Researcher: The target is a helix-turn-helix domain-containing protein from Streptosporangiaceae: MKPTNRSDRVRVRRHTCECKATIYELCAAGGLLFIRRTTRGKKLEIRETERLIAPRMEELWVRLLSGEVH

The starting antibody Fv, numbered sequentially along each chain, is: VH: QVQLQQSGPRLVRPSQTLSLTCAISGDSANIEFDPWSWIRQSPSRGLEWLGRTSVSYRQRNDYAVSVKSRITVNPDTSRNQFTLQLNSVTPEDTALYYCAREFDLPGFGIHEFEYWGQGTLVTVSS VL: QSALTQPASVSGSPGQSITISCTGTSSDIGYYEDVSWYQQHPDKAPKVLLYEVSTRASGVSSRFSGSKSGNTASLTISGLQAEDQADYHCSSRASKYTWVFGGGTKLTVL

The two are predicted to dock like this:
């Protein structure tokens, strides 16, 4: 039997400007990091990456913000 | 920028093992942080994703179902490179082989094979 | 046989628009938003044009656009130019950690 899932508290470490339709957040939960994307339009859309160790997710965060992908 | 340099034999006999190496260099080029893939291209099959290695949190290797029984992708962190081994090759494995660095944000739909090696044409001939 | 089906070839005249289809299944294109398109000129490695179905990669002309409906993704090239003559490949995530490609489409500009 798997352990009962405890409610992991999510903490937002960094985020892009909340003034834009799309907002990215660098989040922490359970000792791991993930990125959350919220897009505001006719419907609110929320997507999250998998949770990864901090060095990898921090590198992806920098690449995302630097425009190497966008 | 990241550069991927491929090496390995260009002719392999049927039933032997095809082995290729991809060496990684350039700014922030570290085998430990990104997923790295092997992809091949042939006239009859187009592009085929073969497999990947990802070292960062826990080493993970993932392979295409079509080759899963014959393929191994290994990272070599000390040399900043990774290898492809494909066992028991047949003429159908003749193809142009590429290594590639991925940018992968699962869940976002943001994935691409970002940087590619120069390609190695491997012929399997009896 | 490629996992995703593309037409083998398409052609168009300069200034026209053309569309290349990429048909998969409910387990890949129909399920994931990780759908990408690559342009490949002769003797060169593929270069990403689009990802996340319709998002253009950095430096890619707005003449390239993408969409999907059901199990079929589409790449549209408007204002066709001679340099667009190339092979075009689609890809999709096929499971959490695997990917598939289409067979490729040769575009001829006449």
């Amino acid at each position: 039997m798997k352990p009962t899932n405890r409610s992991d508290r999510v903490r937002v470490r960094r985020h892009t400007c909340e003034c834009k339709a799309t907002i990215y957040e660098l989040c922490a939960a359970g000792g791991l990091l993930f990125i959350r994307r919220t897009t505001r339009g006719k419907k609110l859309e929320i997507r999250e990456t998998e949770r990864l160790i901090a060095p990898r997710m921090e590198e992806l965060w920098v690449r995302l913000l630097s425009g190497e992908v966008h | 920028q990241v550069q991927l340099q491929q090496s390995g034999p260009r002719l392999v006999r049927p039933s032997q093992t095809l082995s290729l190496t991809c060496a990684i260099s350039g700014d922030s080029a570290n085998i430990e942080f990104d997923p790295w893939s092997w992809i091949r291209q042939s006239p009859s099959r187009g592009l085929e994703w073969l497999g990947r290695t990802s070292v960062s949190y826990r080493q993970r290797n993932d392979y295409a179902v079509s080759v899963k029984s014959r393929i191994t992708v290994n990272p070599d962190t000390s040399r900043n490179q990774f290898t492809l081994q494909l066992n028991s090759v047949t003429p159908e494995d003749t193809a142009l082989y590429y290594c590639a660095r991925e940018f992968d944000l699962p869940g976002f739909g943001i994935h691409e094979f970002e940087y590619w090696g120069q390609g190695t044409l491997v012929t399997v001939s009896s | 046989q490629s996992a995703l089906t593309q037409p083998a070839s398409v052609s168009g005249s300069p200034g026209q628009s053309i569309t290349i289809s990429c048909t998969g299944t409910s387990s890949d294109i129909g399920y994931y938003e990780d759908v990408s398109w690559y342009q490949q000129h002769p003797d060169k490695a593929p270069k990403v044009l689009l990802y996340e179905v319709s998002t253009r990669a950095s430096g890619v002309s707005s003449r390239f656009s993408g969409s999907k409906s059901g199990n079929t993704a589409s790449l549209t090239i408007s204002g066709l130019q001679a340099e667009d003559q190339a092979d075009y490949h689609c890809s999709s995530r096929a499971s959490k950690y695997t990917w598939v490609f289409g067979g490729g489409t040769k575009l001829t500009v006449l």

Modeller: Every structure and binding outcome here comes from computation, not from experiment.

Researcher: What happens with heavy F108→L in CDR-H3 together with light Y51→R in the framework?

Modeller: The predicted effect is strongly positive, and this mutant becomes the best design so far. Leucine keeps the phenylalanine's packing against target Y24, I35 and R47 to T49, trading contact with R36 and R37 for a backbone hydrogen bond to R37. Light R51 hydrogen-bonds to the backbone of target L64, whereas the tyrosine lay against V69 and H70. The pose shifts, and light E33 gains a salt bridge to target R37. Neither swap can take the credit alone.

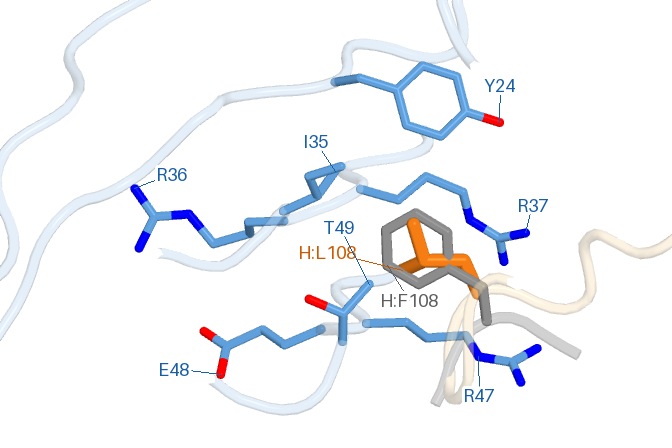
Heavy F108→L, with the old side chain gray, the new one orange, and target residues including Y24, I35, R37 and R47 blue. The close-ups each come from a single predicted structure, whose polar contacts are dashed; a bond that most other predictions lack is treated as absent in the text.

Researcher: Building on that, what about heavy F33→Y in CDR-H1 with light E33→D in CDR-L1?

Modeller: The predicted effect is about neutral, so neither is kept. Tyrosine preserves the packing and backbone hydrogen bond with target R56. The shorter aspartate loses the salt bridges to target R37 and R47 but also escapes the like charge of E45, which may partly compensate.

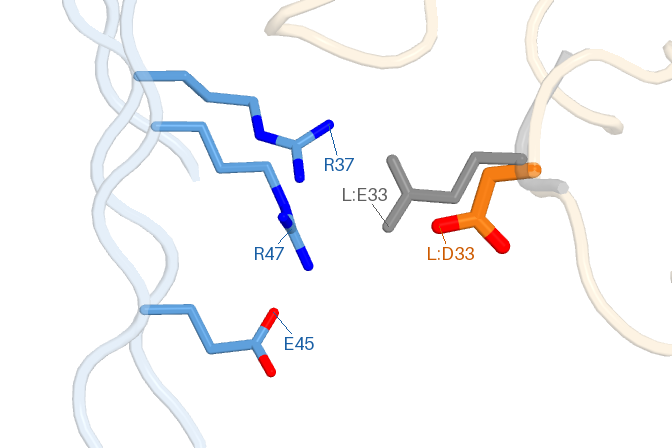
Light E33→D with target R37, E45 and R47.

Researcher: And light A57→L, in CDR-L2?

Modeller: This has a positive predicted effect and joins the best design so far. Alanine makes no steady contact, while leucine reaches target S66. Neighbouring light S58 gains a backbone-to-backbone hydrogen bond with S66, and heavy Y57 settles against target E50. The larger side chain plausibly steadies this part of the interface.

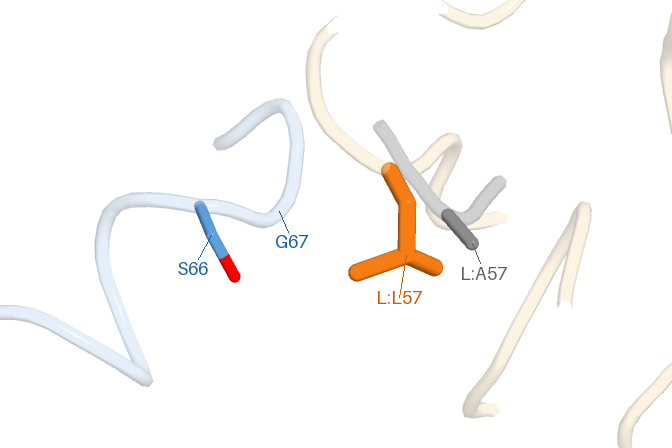
Light A57→L with target S66 and G67.

Researcher: How does heavy L108→Y fare?

Modeller: Its predicted effect is strongly negative, and leucine stays. Tyrosine hydrogen-bonds to target R37 but gives up the packing on Y24, I35 and E48. New hydrogen bonds elsewhere do not make up for the losses. A bulky ring with a polar tip seems to fit this patch less well than leucine.

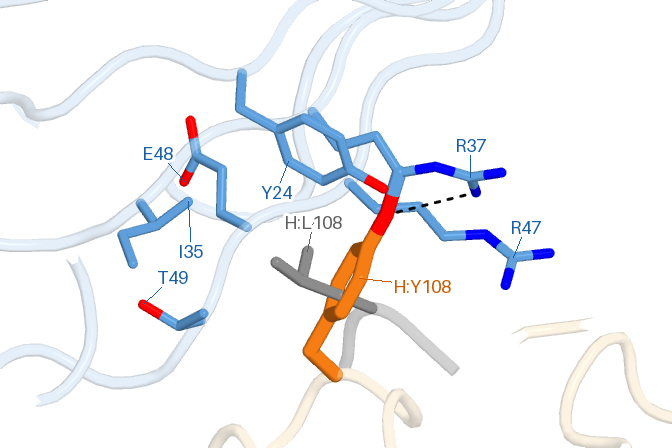
Heavy L108→Y among target Y24, I35, R37 and R47 to T49.

Researcher: What does heavy E114→W do in CDR-H3?

Modeller: It has a large negative predicted effect and is dropped. Glutamate forms a salt bridge with R63 on the target helix, whereas tryptophan finds no steady partner. Light L57 also loses target S66. Bulk is apparently no substitute for the charge pair.

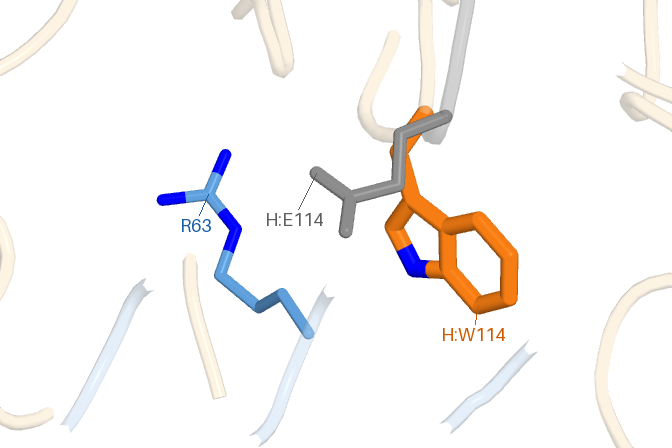
Heavy E114→W with target R63.

Researcher: Suppose heavy S28→N in CDR-H1 comes with heavy L108→V.

Modeller: The prediction is strongly negative, so both are discarded. Heavy position 28 only grazes target E59 either way. Valine keeps the backbone hydrogen bond to target R37 but no longer reaches Y24 or I35, and light E33 loses its salt bridges. Valine's shorter reach is the likelier cause, though the pairing leaves that unproven.

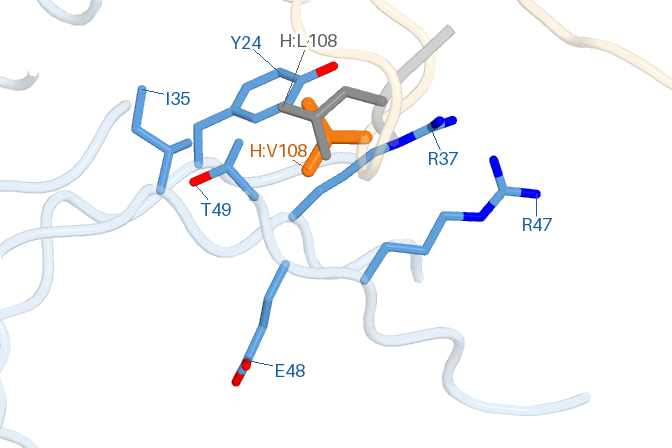
Heavy L108→V among target Y24, I35, R37 and R47 to T49.

Researcher: What about heavy F103→W, in CDR-H3?

Modeller: The predicted effect is sharply negative, and phenylalanine remains. It rests against L60, R63 and L64 on the target helix, while tryptophan loses L60. Adjacent heavy E102 also loses its backbone hydrogen bond to target R63, suggesting that the larger ring disturbs how the loop sits.

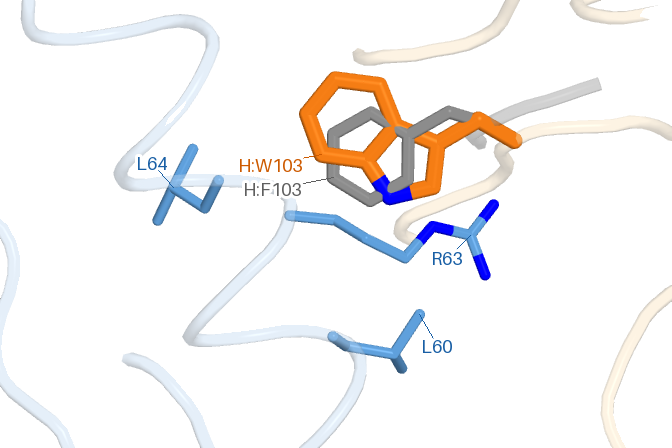
Heavy F103→W with target L60, R63 and L64.

Researcher: And heavy E102→Y with heavy G107→R, in the same loop?

Modeller: Together they have a strongly negative predicted effect and are not kept. Where glycine only brushes the target, arginine packs along E48 to E50 and forms a salt bridge with E50. However, heavy position 102 loses its backbone hydrogen bond to target R63, the pose moves, and heavy I110 leaves target Y24. A new salt bridge need not mean a better interface.

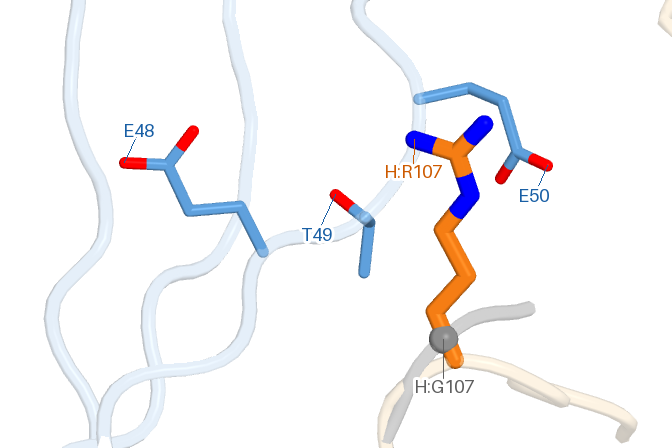
Heavy G107→R with target E48, T49 and E50.

Researcher: What comes of heavy F103→D?

Modeller: A large negative predicted effect rules it out. This mutant cannot be placed reliably on the target, so its contacts are unknown. Aspartate might seem a partner for target R63, but it removes the ring that covers L60 and L64, and a charge probably suits those leucines poorly.

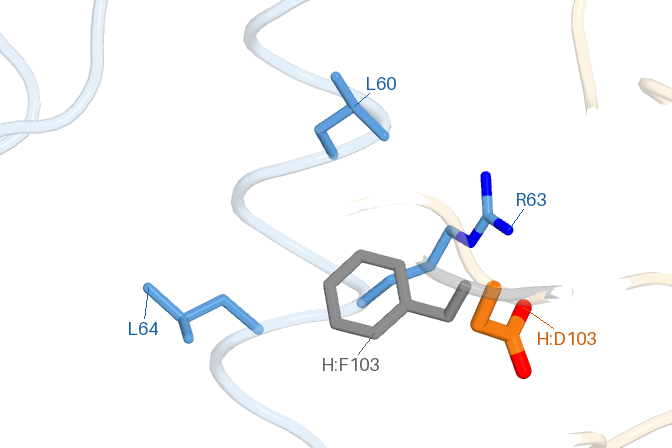
Heavy F103→D laid onto the earlier design's pose, with target L60, R63 and L64.

Researcher: How about heavy P106→L plus heavy E114→D, both in CDR-H3?

Modeller: The predicted effect is negative, and the best design so far stands. Proline has no steady contact, and leucine merely skims target E48 to E50. Aspartate retains the salt bridge to target R63. Further off, heavy Y57 loses target E50 and light L57 loses target S66, but the contacts do not reveal which swap is responsible.

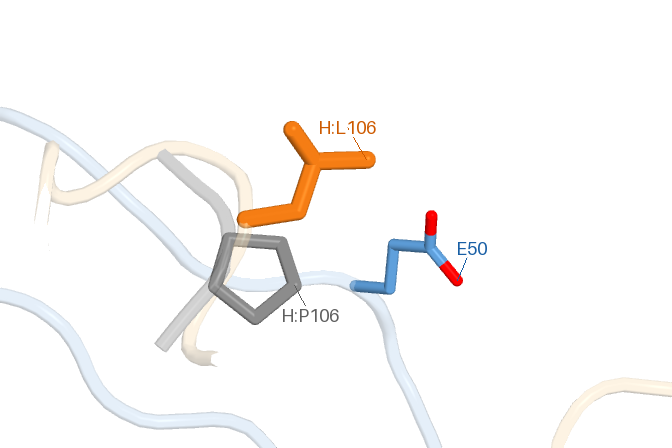
Heavy P106→L with target E50.

Researcher: What if heavy G107→R is paired with heavy D34→E in CDR-H1?

Modeller: The prediction is essentially unchanged, and neither is adopted. Aspartate bridges to target R56 and R63; glutamate keeps only R63 and sits near the like charge of E59. Arginine adds packing on target E48 and T49, so gains and losses may cancel. Its tolerance here hints that heavy E102→Y is the trouble in the earlier pairing.

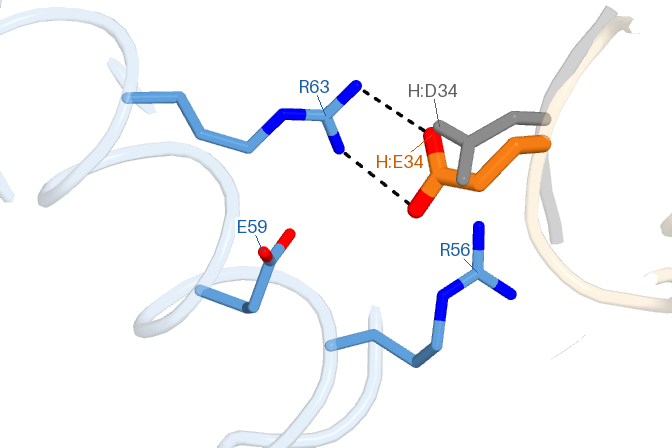
Heavy D34→E with target R56, E59 and R63.

Researcher: And heavy L108→A with heavy E114→L?

Modeller: The predicted effect is strongly negative, so both are left behind. No trustworthy pose emerges. Presumably alanine is too small to reach target Y24 and I35, and leucine cannot form the salt bridge to target R63, but their shares cannot be separated.

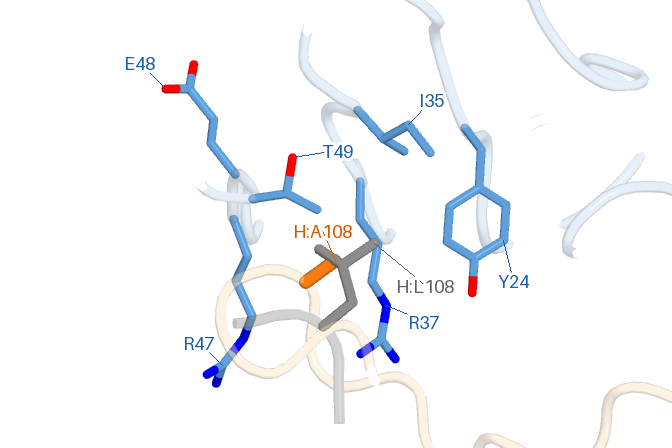
Heavy L108→A among target Y24, I35, R37 and R47 to T49.

Researcher: What do heavy E102→T and heavy F103→V do together?

Modeller: They are strongly negative in the prediction and go no further. The original pair supplies a backbone hydrogen bond to target R63 and packing on L60, R63 and L64. The mutant's placement is too uncertain to read, so a lost grip on that helix is only an inference.

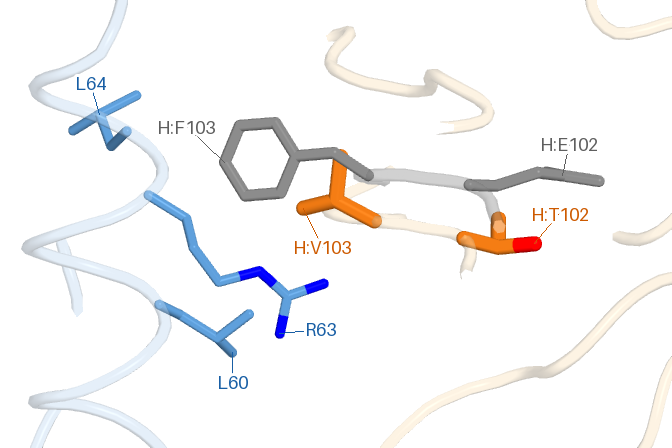
Heavy F103→V and E102→T with target L60, R63 and L64.

Researcher: And heavy F103→I on its own?

Modeller: Here too the predicted effect is large and negative, so phenylalanine stays. Isoleucine touches target R63 and L64 but misses L60. Heavy L105 also loses target L60, and heavy L108 loses target Y24. Being hydrophobic is apparently not enough; the ring's size and flat shape seem to matter.

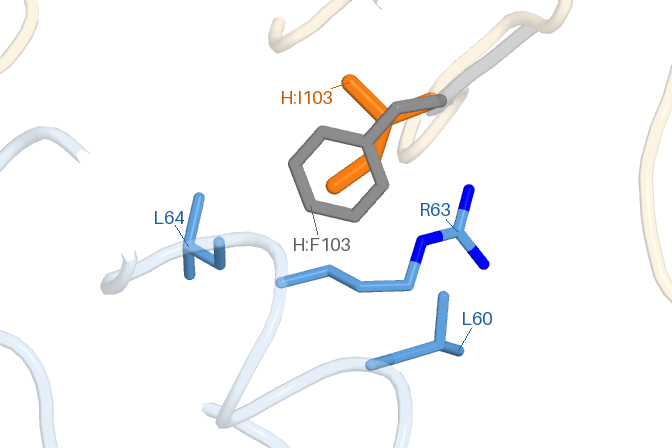
Heavy F103→I with target L60, R63 and L64.

Researcher: What about light R51→V with light R56→T in CDR-L2?

Modeller: The predicted effect is strongly negative, and both arginines are retained. Valine loses the hydrogen bond to the backbone of target L64 and scarcely reaches V69. Light R56 holds target E68 through a salt bridge, packing and a backbone hydrogen bond, none of which survives with threonine. The pose also shifts, so one or both arginines may help position the antibody.

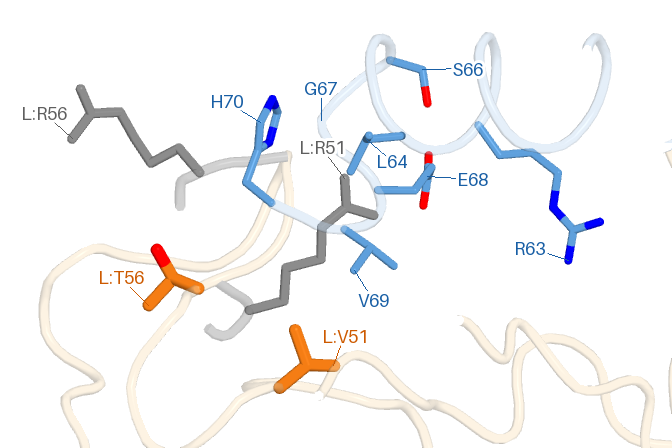
Light R51→V and R56→T with target R63, L64 and S66 to H70.

Researcher: How does heavy F33→W with heavy L108→G turn out?

Modeller: This mutant has a large negative predicted effect and is set aside. Tryptophan keeps the contacts with target R56 and adds P55, though heavy D34 loses its bridge to target R56. Glycine has no side chain to pack against target Y24 and I35, which probably accounts for much of the decline.

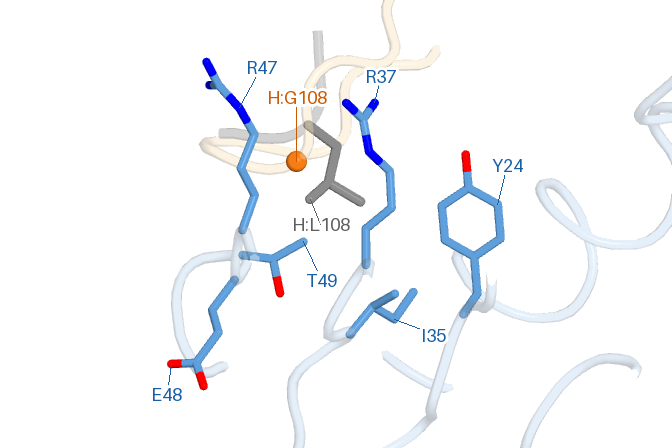
Heavy L108→G among target Y24, I35, R37 and R47 to T49.

Researcher: And heavy F33→Y with heavy G107→N?

Modeller: The predicted effect is positive, and both enter the best design so far. Tyrosine meets target R56 as phenylalanine does. Asparagine replaces glycine's glancing contact with a hydrogen bond to the backbone of target E48. Heavy I110 also gains packing on target L64, and light R51 a hydrogen bond to the backbone of target R63. The contacts point toward asparagine, but no mutant isolates it.

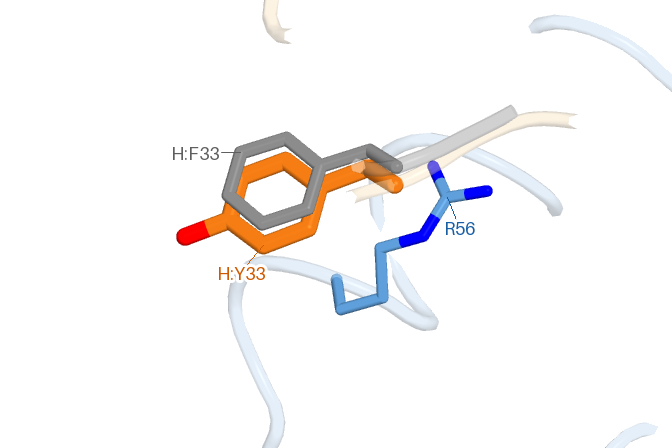
Heavy F33→Y with target R56.

Researcher: Which design is best overall?

Modeller: The one carrying heavy F33→Y, G107→N and F108→L with light Y51→R and A57→L. Their predicted effect relative to the start is strongly positive, and the interface is modelled with confidence. Its sequence is: VH: QVQLQQSGPRLVRPSQTLSLTCAISGDSANIEYDPWSWIRQSPSRGLEWLGRTSVSYRQRNDYAVSVKSRITVNPDTSRNQFTLQLNSVTPEDTALYYCAREFDLPNLGIHEFEYWGQGTLVTVSS VL: QSALTQPASVSGSPGQSITISCTGTSSDIGYYEDVSWYQQHPDKAPKVLLREVSTRLSGVSSRFSGSKSGNTASLTISGLQAEDQADYHCSSRASKYTWVFGGGTKLTVL

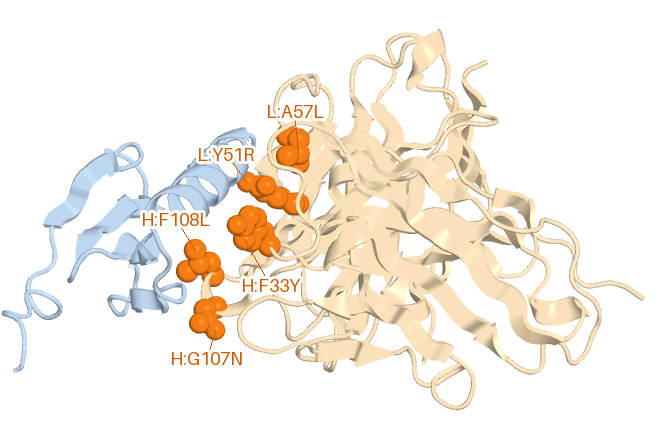
The final complex, with the target pale blue, the binder pale orange and side chains that differ from the start as orange spheres.

Researcher: So what does this target want from a binder?

Modeller: The predictions favor closely fitted hydrophobic side chains in CDR-H3: phenylalanine at heavy 103 against target L60, R63 and L64, and leucine at heavy 108 against target Y24 and I35. Around them, they favor acids facing the target's arginines, with heavy E114 on R63 and heavy D34 on R56 and R63, and an intact backbone hydrogen bond from heavy E102.

On the light chain, the favored set is R51 for the target backbone at R63 and L64, R56 for target E68, and L57 for target S66. Heavy N107 adds a bond to the backbone of target E48, while heavy 33 accepts phenylalanine or tyrosine. Of these, only light L57 is supported by a single swap.

The predictions argue against shrinking or enlarging heavy F103 or L108, putting an acid at heavy 103, or replacing heavy E114 with a hydrophobic residue, even when new contacts appear elsewhere.